Sequence changes in a nanobody designed against YoeB

The target was the putative mRNA interferase YoeB from Bacteroidota.

Target sequence: MEIEFSDQALKDLKYWKKTRNLKTQRRISDLLIAITASPFEGVGNPEKLKHQLTGYWSRKITKEHRIVYLPMIEKNTIIVISLRFHYS

Starting nanobody, numbered sequentially along the chain: QVQLQESGGGLVQPGGSLRLSCAASGDGFDKMIVGWYRQAPGHQRELVAVKLTEVITVYTESVKGRFTISRDNARKMVYLQMNSLKPEDTAVYYCNARDFGGRDSGGGFDNYWGQGTQVTVSS

Predicted starting complex, target first:
């Protein structure tokens, strides 16, 4: 499984790096590993999104933050869309 | 601009270990995201490990607990320690570095690849 990052996801990763919040960064690591292993099941309360975000999924980082991602199984790729805040 | 050169590949018995090295040259390496990818003949290239921050590291499930990515910014090196090697780990391994920045307009990010180093795990 390949993993790709949107421009927003790269900005969010830069944010997490600067905060030096080690606990949250380890959580993000565990979630990304779980997403690439099984995009639709596992830790972090996987949730299929609706309306304007149909096809996207989310995992819970913390109360305030989610990972939003797009599984492209036929292309063997997961696109990480964002790693901060709730989806808009 | 960054150039990458892998080394440390070779032939090893199942259960053995290898350490891959990737030497970077040029400016900006210390601010880049680094990773290792692999490609076996007839297969798509796959992620092995990517180090997104000092803490956020992603491994493909099949190598988690066996492989460890690390980096040394002072020496401009990326490493992949591979333990408990299996025949299915046989592939060409590529070092990768990409720009960590982000732009709202979807601006381009530099993405650099090495030439690859062959790892063969054979009984």
């Amino acid at each position: 499984m390949e993993i790709e990052f949107s421009d927003q996801a790269l900005k969010d990763l830069k944010y997490w790096k600067k905060t030096r919040n080690l606990k949250t960064q380890r959580r993000i690591s565990d979630l990304l590993i779980a997403i690439t292993a099984s995009p639709f099941e596992g830790v972090g309360n996987p949730e299929k999104l609706k309306h304007q975000l149909t096809g996207y999924w989310s995992r819970k980082i913390t109360k305030e933050h989610r990972i939003v991602y797009l599984p492209m199984i036929e292309k063997n790729t997961i696109i990480v869309i964002s790693l901060r805040f709730h989806y808009s | 601009q960054v150039q990458l050169q892998e080394s440390g590949g070779g032939l090893v018995q199942p259960g053995g270990s290898l350490r891959l090295s990737c030497a970077a040259s040029g400016d900006g390496f210390d601010k880049m995201i680094v990773g290792w990818y692999r490609q076996a003949p007839g297969h798509q290239r796959e992620l092995v490990a990517v180090k997104l921050t000092e803490v956020i590291t992603v491994y493909t499930e099949s190598v988690k607990g066996r492989f460890t990515i690390s980096r040394d910014n002072a020496r401009k090196m990326v490493y992949l320690q591979m333990n408990s090697l299996k025949p299915e780990d046989t592939a060409v391994y590529y070092c990768n570095a990409r720009d960590f920045g982000g732009r709202d307009s979807g601006g381009g990010f530099d993405n650099y690849w090495g030439q690859g180093t062959q790892v063969t795990v054979s009984s």

All structures and outcomes described here were computed, and none was measured.

1. The first variant changed threonine 57 to isoleucine in CDR2, where the threonine had formed a backbone hydrogen bond with the target's Ser29. The swap was predicted to be advantageous and was adopted into the working design. Ile57 kept the same bond and gained no new partner, so the contacts did not explain the improvement.

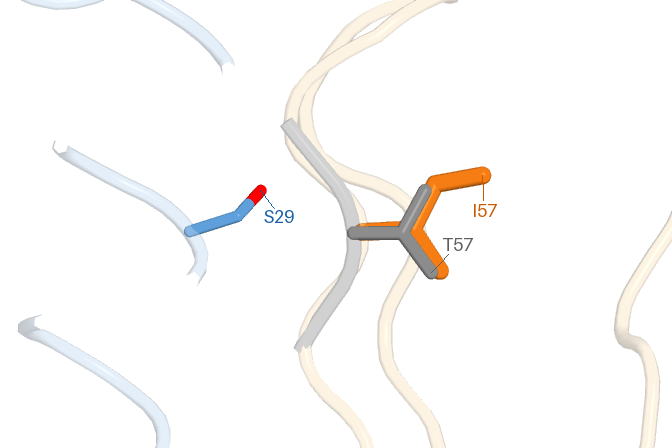
Threonine 57 to isoleucine near Ser29, with the old side chain in gray, the new one in orange and the target's residues in blue. Throughout, dashed lines are the polar contacts of just the one model drawn; the text counts only contacts that most of the models share.

2. Valine 58, also in CDR2, was changed to histidine. The valine had rested against Leu32 and Ile33 on a target helix. This variant was predicted to bind far worse and was dropped. No reliable arrangement of the complex emerged; a larger, polar ring probably suited this aliphatic surface poorly.

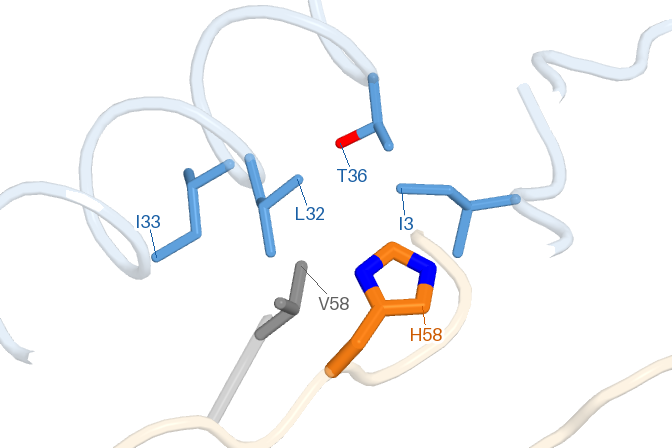
Valine 58 to histidine, with the target's Ile3, Leu32, Ile33 and Thr36.

3. The swap of threonine 53 to aspartate altered a CDR2 residue that lay against the target's Lys17 and hydrogen-bonded to its Gln25. It was predicted to be severely damaging, and the threonine stayed. Asp53 still touched Lys17, and the binder's Val55 picked up the target's Leu22, but the bond to Gln25 was gone. A carboxylate apparently could not replace the hydroxyl, even beside a lysine of opposite charge.

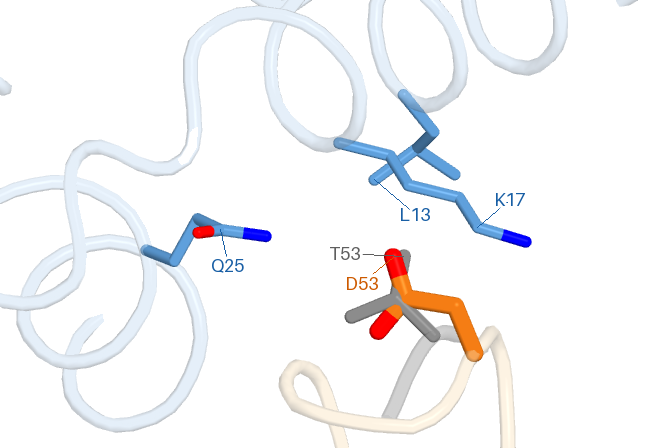
Threonine 53 to aspartate, with the target's Leu13, Lys17 and Gln25.

4. Changing tyrosine 59 to phenylalanine removed the hydroxyl from a CDR2 ring that only grazed the target's Ile33. The variant was predicted to bind better and became the working design. Phe59 brushed the target's Ile33 and Thr36, while the binder's Glu61 settled against the target's Ala37. With the ring's own contacts so light, the benefit may have come from a small adjustment of the neighboring chain.

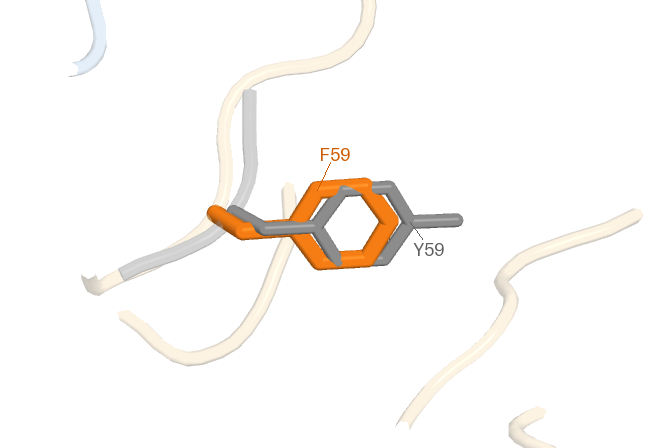
Tyrosine 59 to phenylalanine, with no target residue close enough to be drawn.

5. In CDR3, glycine 102 was changed to alanine at a position in fleeting contact with the target's Asp7. The swap was predicted to be tolerated but brought no gain, so it was not kept. Ala102 had no lasting contact with the target, which suggested that the position contributed little.

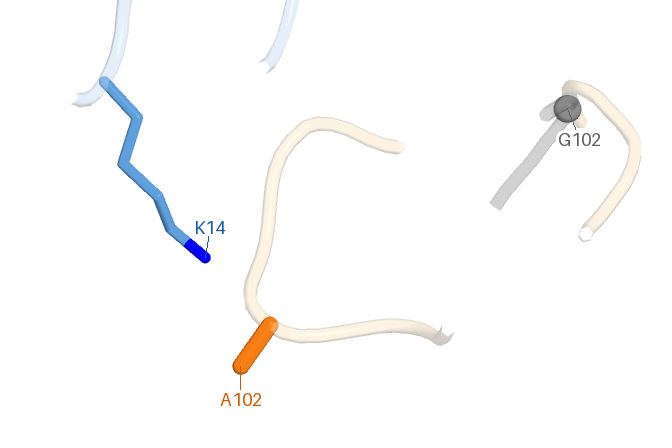
Glycine 102 to alanine near the target's Lys14, with the old binder superimposed on the new pose.

6. The next variant changed isoleucine 56 to tyrosine. This CDR2 isoleucine had nestled among the target's Gln25, Ile28 and Ser29. Predicted binding was much worse, and the variant was discarded. The complex had no dependable pose, plausibly because the long aromatic side chain could not fit where a compact, branched one had sat.

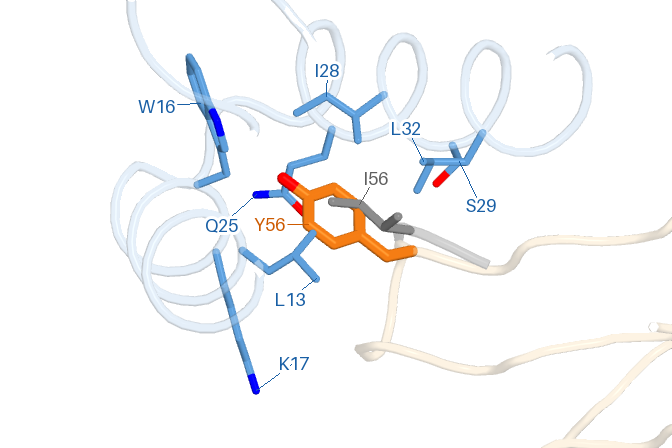
Isoleucine 56 to tyrosine, with the target's Leu13, Trp16, Lys17, Gln25, Ile28, Ser29 and Leu32.

7. Glycine 107, a CDR3 residue that skimmed the target's Phe5, was changed to arginine. The variant was predicted to bind about as well as the working design, which stayed as it was. Arg107 found no stable partner on the target, so its added bulk and charge were probably accommodated in solvent.

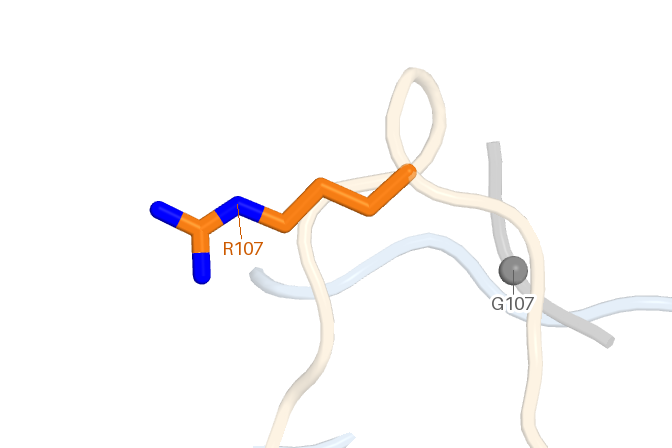
Glycine 107 to arginine, with the old binder superimposed on the new pose and no target residue near enough to show.

8. The swap of phenylalanine 100 to leucine replaced a CDR3 ring that leaned on the target's Leu10 and Lys14. Its predicted effect was neutral, and the phenylalanine was retained. Leu100 held on to Leu10 but no longer reached Lys14. A smaller hydrophobic side chain thus seemed sufficient, with the lysine contact adding little.

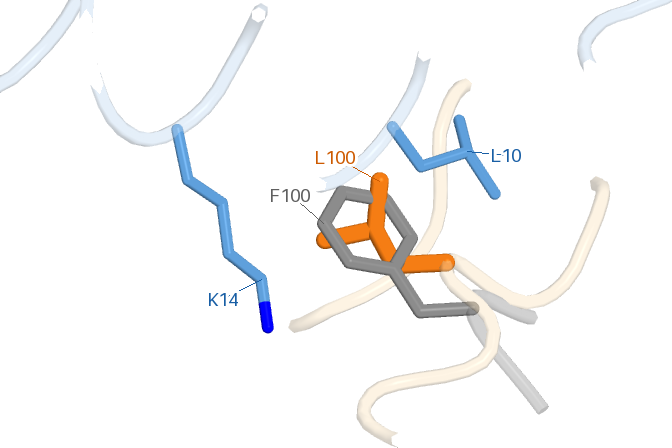
Phenylalanine 100 to leucine, with the target's Leu10 and Lys14.

9. Glycine 108 in CDR3, which had no persistent contact with the target, was changed to histidine. This swap was predicted to be tolerated, without benefit, and was left out. His108 did not engage the target either, consistent with a stretch of loop lying outside the interface.

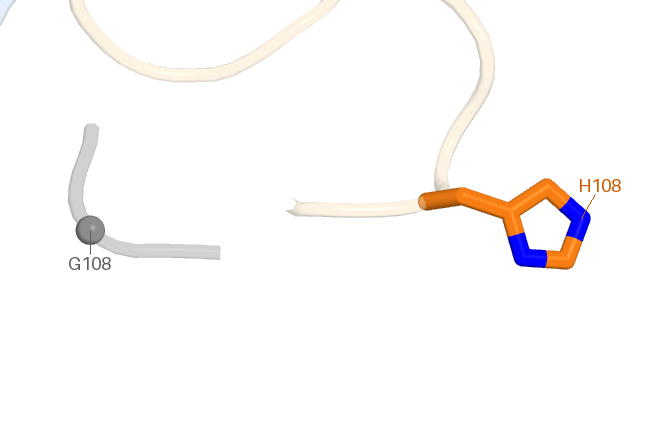
Glycine 108 to histidine, with the old binder superimposed on the new pose and no target residue within drawing range.

10. Changing threonine 53 to isoleucine put a hydrocarbon side chain at the position that touched the target's Lys17 and hydrogen-bonded to its Gln25. The variant was predicted to bind far worse and was set aside. It yielded no trustworthy pose. Isoleucine shares threonine's branching at the beta carbon, so the missing hydroxyl or the extra size was the likely cause.

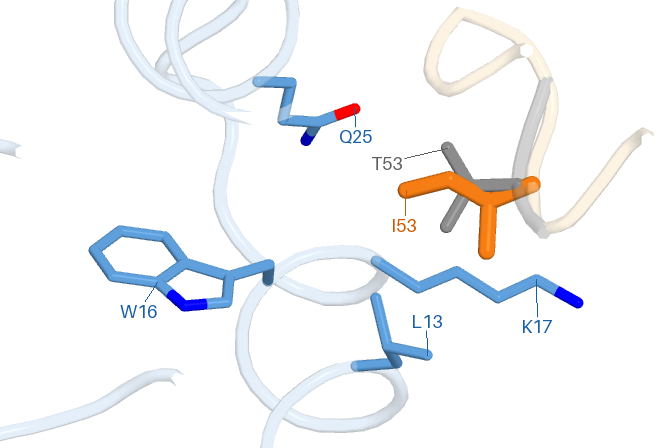
Threonine 53 to isoleucine, with the target's Leu13, Trp16, Lys17 and Gln25.

11. A swap of threonine 53 to leucine placed a differently branched side chain at the same site, beside the target's Lys17 and Gln25. It was predicted to be highly damaging and was not carried forward. Again the binder could not be placed with confidence. Moving the branch point evidently did not help a side chain unable to form a hydrogen bond.

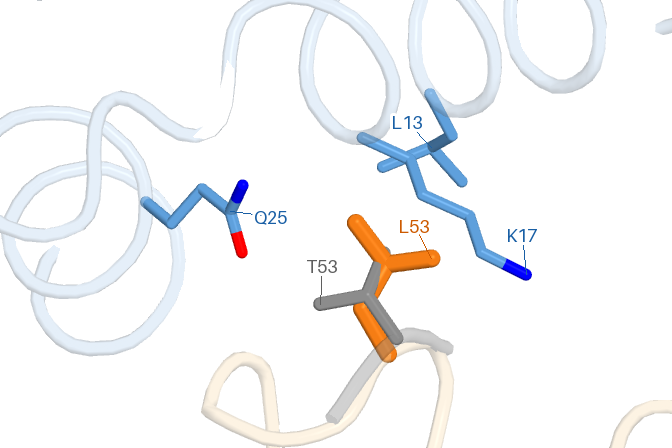
Threonine 53 to leucine, with the target's Leu13, Lys17 and Gln25.

12. The change of threonine 53 to valine nearly preserved the shape of the residue facing the target's Lys17 and Gln25, exchanging only its hydroxyl for a methyl group. Much worse binding was predicted, and Thr53 remained. The pose was uncertain here too. Since size could hardly be blamed, the best inference across all the replacements was that the hydroxyl and its bond to Gln25 were needed.

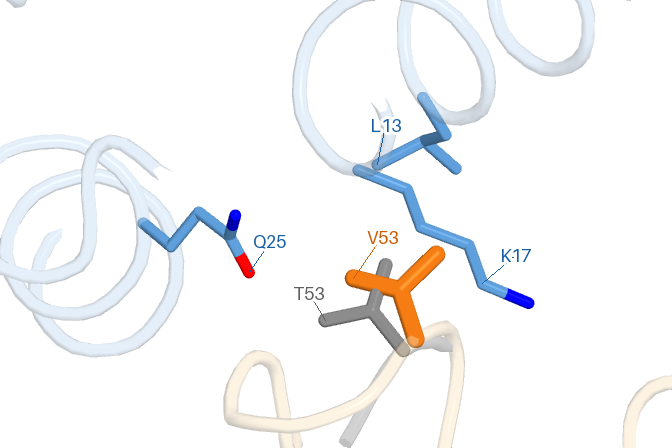
Threonine 53 to valine, with the target's Leu13, Lys17 and Gln25.

13. Asparagine 111 in CDR3 was changed to serine. The asparagine had made only marginal contact with the target's Glu4. The swap was predicted to make no appreciable difference and was not adopted. Ser111 had no steady hold on the target, but there had apparently been little to lose.

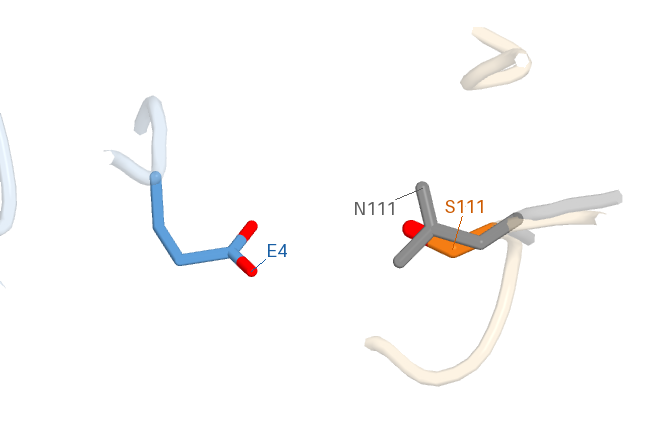
Asparagine 111 to serine, with the target's Glu4.

14. Changing isoleucine 56 to valine trimmed one carbon from the side chain lodged against the target's Gln25, Ile28 and Ser29. This variant was predicted to bind worse, so the isoleucine was kept. Val56 still met Gln25 and Ser29 but fell short of Ile28. Taken with the tyrosine variant, this suggested a closely sized site that valine underfilled and tyrosine overcrowded.

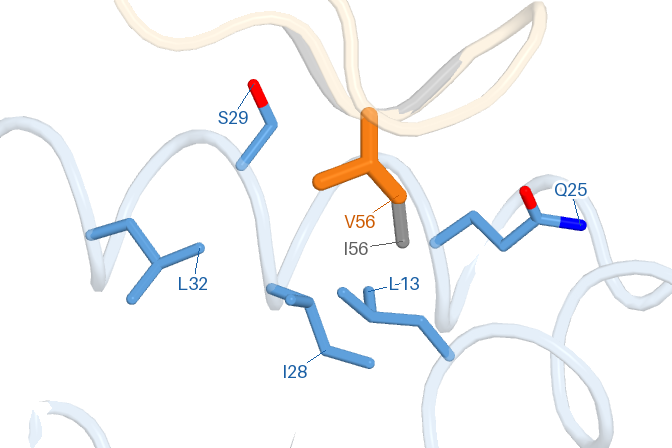
Isoleucine 56 to valine, with the target's Leu13, Gln25, Ile28, Ser29 and Leu32.

15. Arginine 98 in CDR3 was changed to lysine. The arginine had formed a salt bridge with Glu4 and a hydrogen bond to the backbone of Ile3, both on a target strand. The swap was predicted to be advantageous and entered the working design. Lys98 preserved both interactions, while the binder's Tyr37 gained a hydrogen bond to the Ile3 backbone and its Asn111 gained one to Glu4. The binder's Thr53 lost contact with the target's Lys17. The slimmer cationic group may have allowed its neighbors closer to the strand.

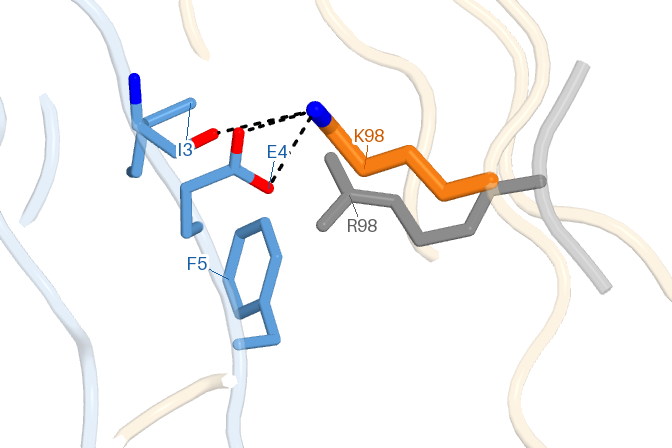
Arginine 98 to lysine, with the target's Ile3, Glu4 and Phe5.

16. The swap of asparagine 111 to serine was repeated with Lys98 in place, the asparagine now being hydrogen-bonded to the target's Glu4. This time it was predicted to be damaging, and Asn111 was retained. Ser111 made no lasting target contact. Elsewhere, the binder's Lys98 lost its bond to the Ile3 backbone, and its Arg45 and Phe109 no longer lay against the target's Glu2 and Phe5, respectively, although its Thr53 regained the target's Lys17. A residue that had been dispensable beside Arg98 appeared to support a wider set of strand contacts beside Lys98.

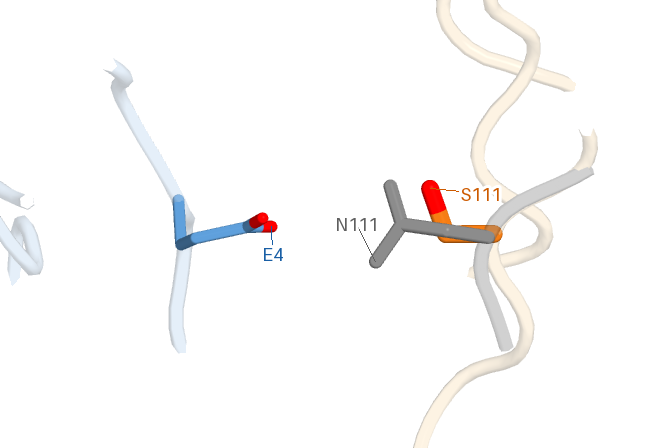
Asparagine 111 to serine in the design carrying Lys98, with the target's Glu4.

The best design overall was variant 15, which combined threonine 57 to isoleucine, tyrosine 59 to phenylalanine and arginine 98 to lysine. It was predicted to bind far better than the starting nanobody, with a confidently modelled interface.

Final sequence: QVQLQESGGGLVQPGGSLRLSCAASGDGFDKMIVGWYRQAPGHQRELVAVKLTEVIIVFTESVKGRFTISRDNARKMVYLQMNSLKPEDTAVYYCNAKDFGGRDSGGGFDNYWGQGTQVTVSS

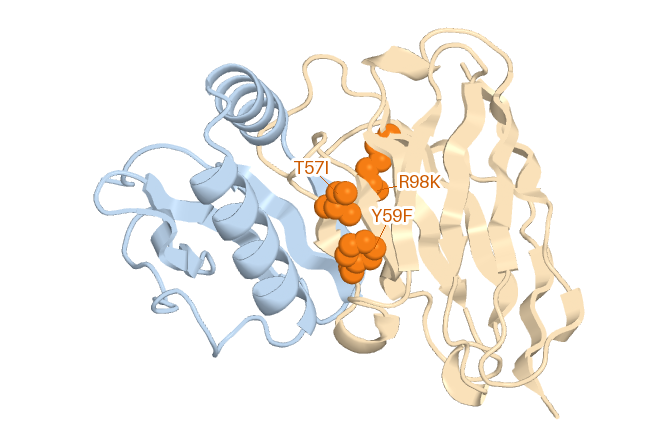
The whole final complex, with the target in pale blue, the binder in pale orange and the side chains that differ from the start as orange spheres.

Against the target's helices, the predictions favored a closely fitted CDR2. They called for threonine at position 53 to hydrogen-bond with the target's Gln25, isoleucine at 56 to reach its Ile28, and a small hydrophobic valine at 58 against its Leu32 and Ile33. Isoleucine at 57 and phenylalanine at 59 were also preferred, for less evident reasons. Aspartate or an aliphatic residue at 53, tyrosine or valine at 56, and histidine at 58 were the choices to avoid.

Along the target's first strand, the predictions favored a polar network: lysine at binder position 98 engaging Glu4 and the Ile3 backbone, with asparagine rather than serine at 111 to accompany it. The binder's framework residues Tyr37, Arg45 and Leu47 also held this strand and the adjoining N terminus, though they were never varied. In the rest of CDR3, either phenylalanine or leucine at 100 served to cover the target's Leu10, and the larger side chains tried at 102, 107 and 108 offered no predicted gain.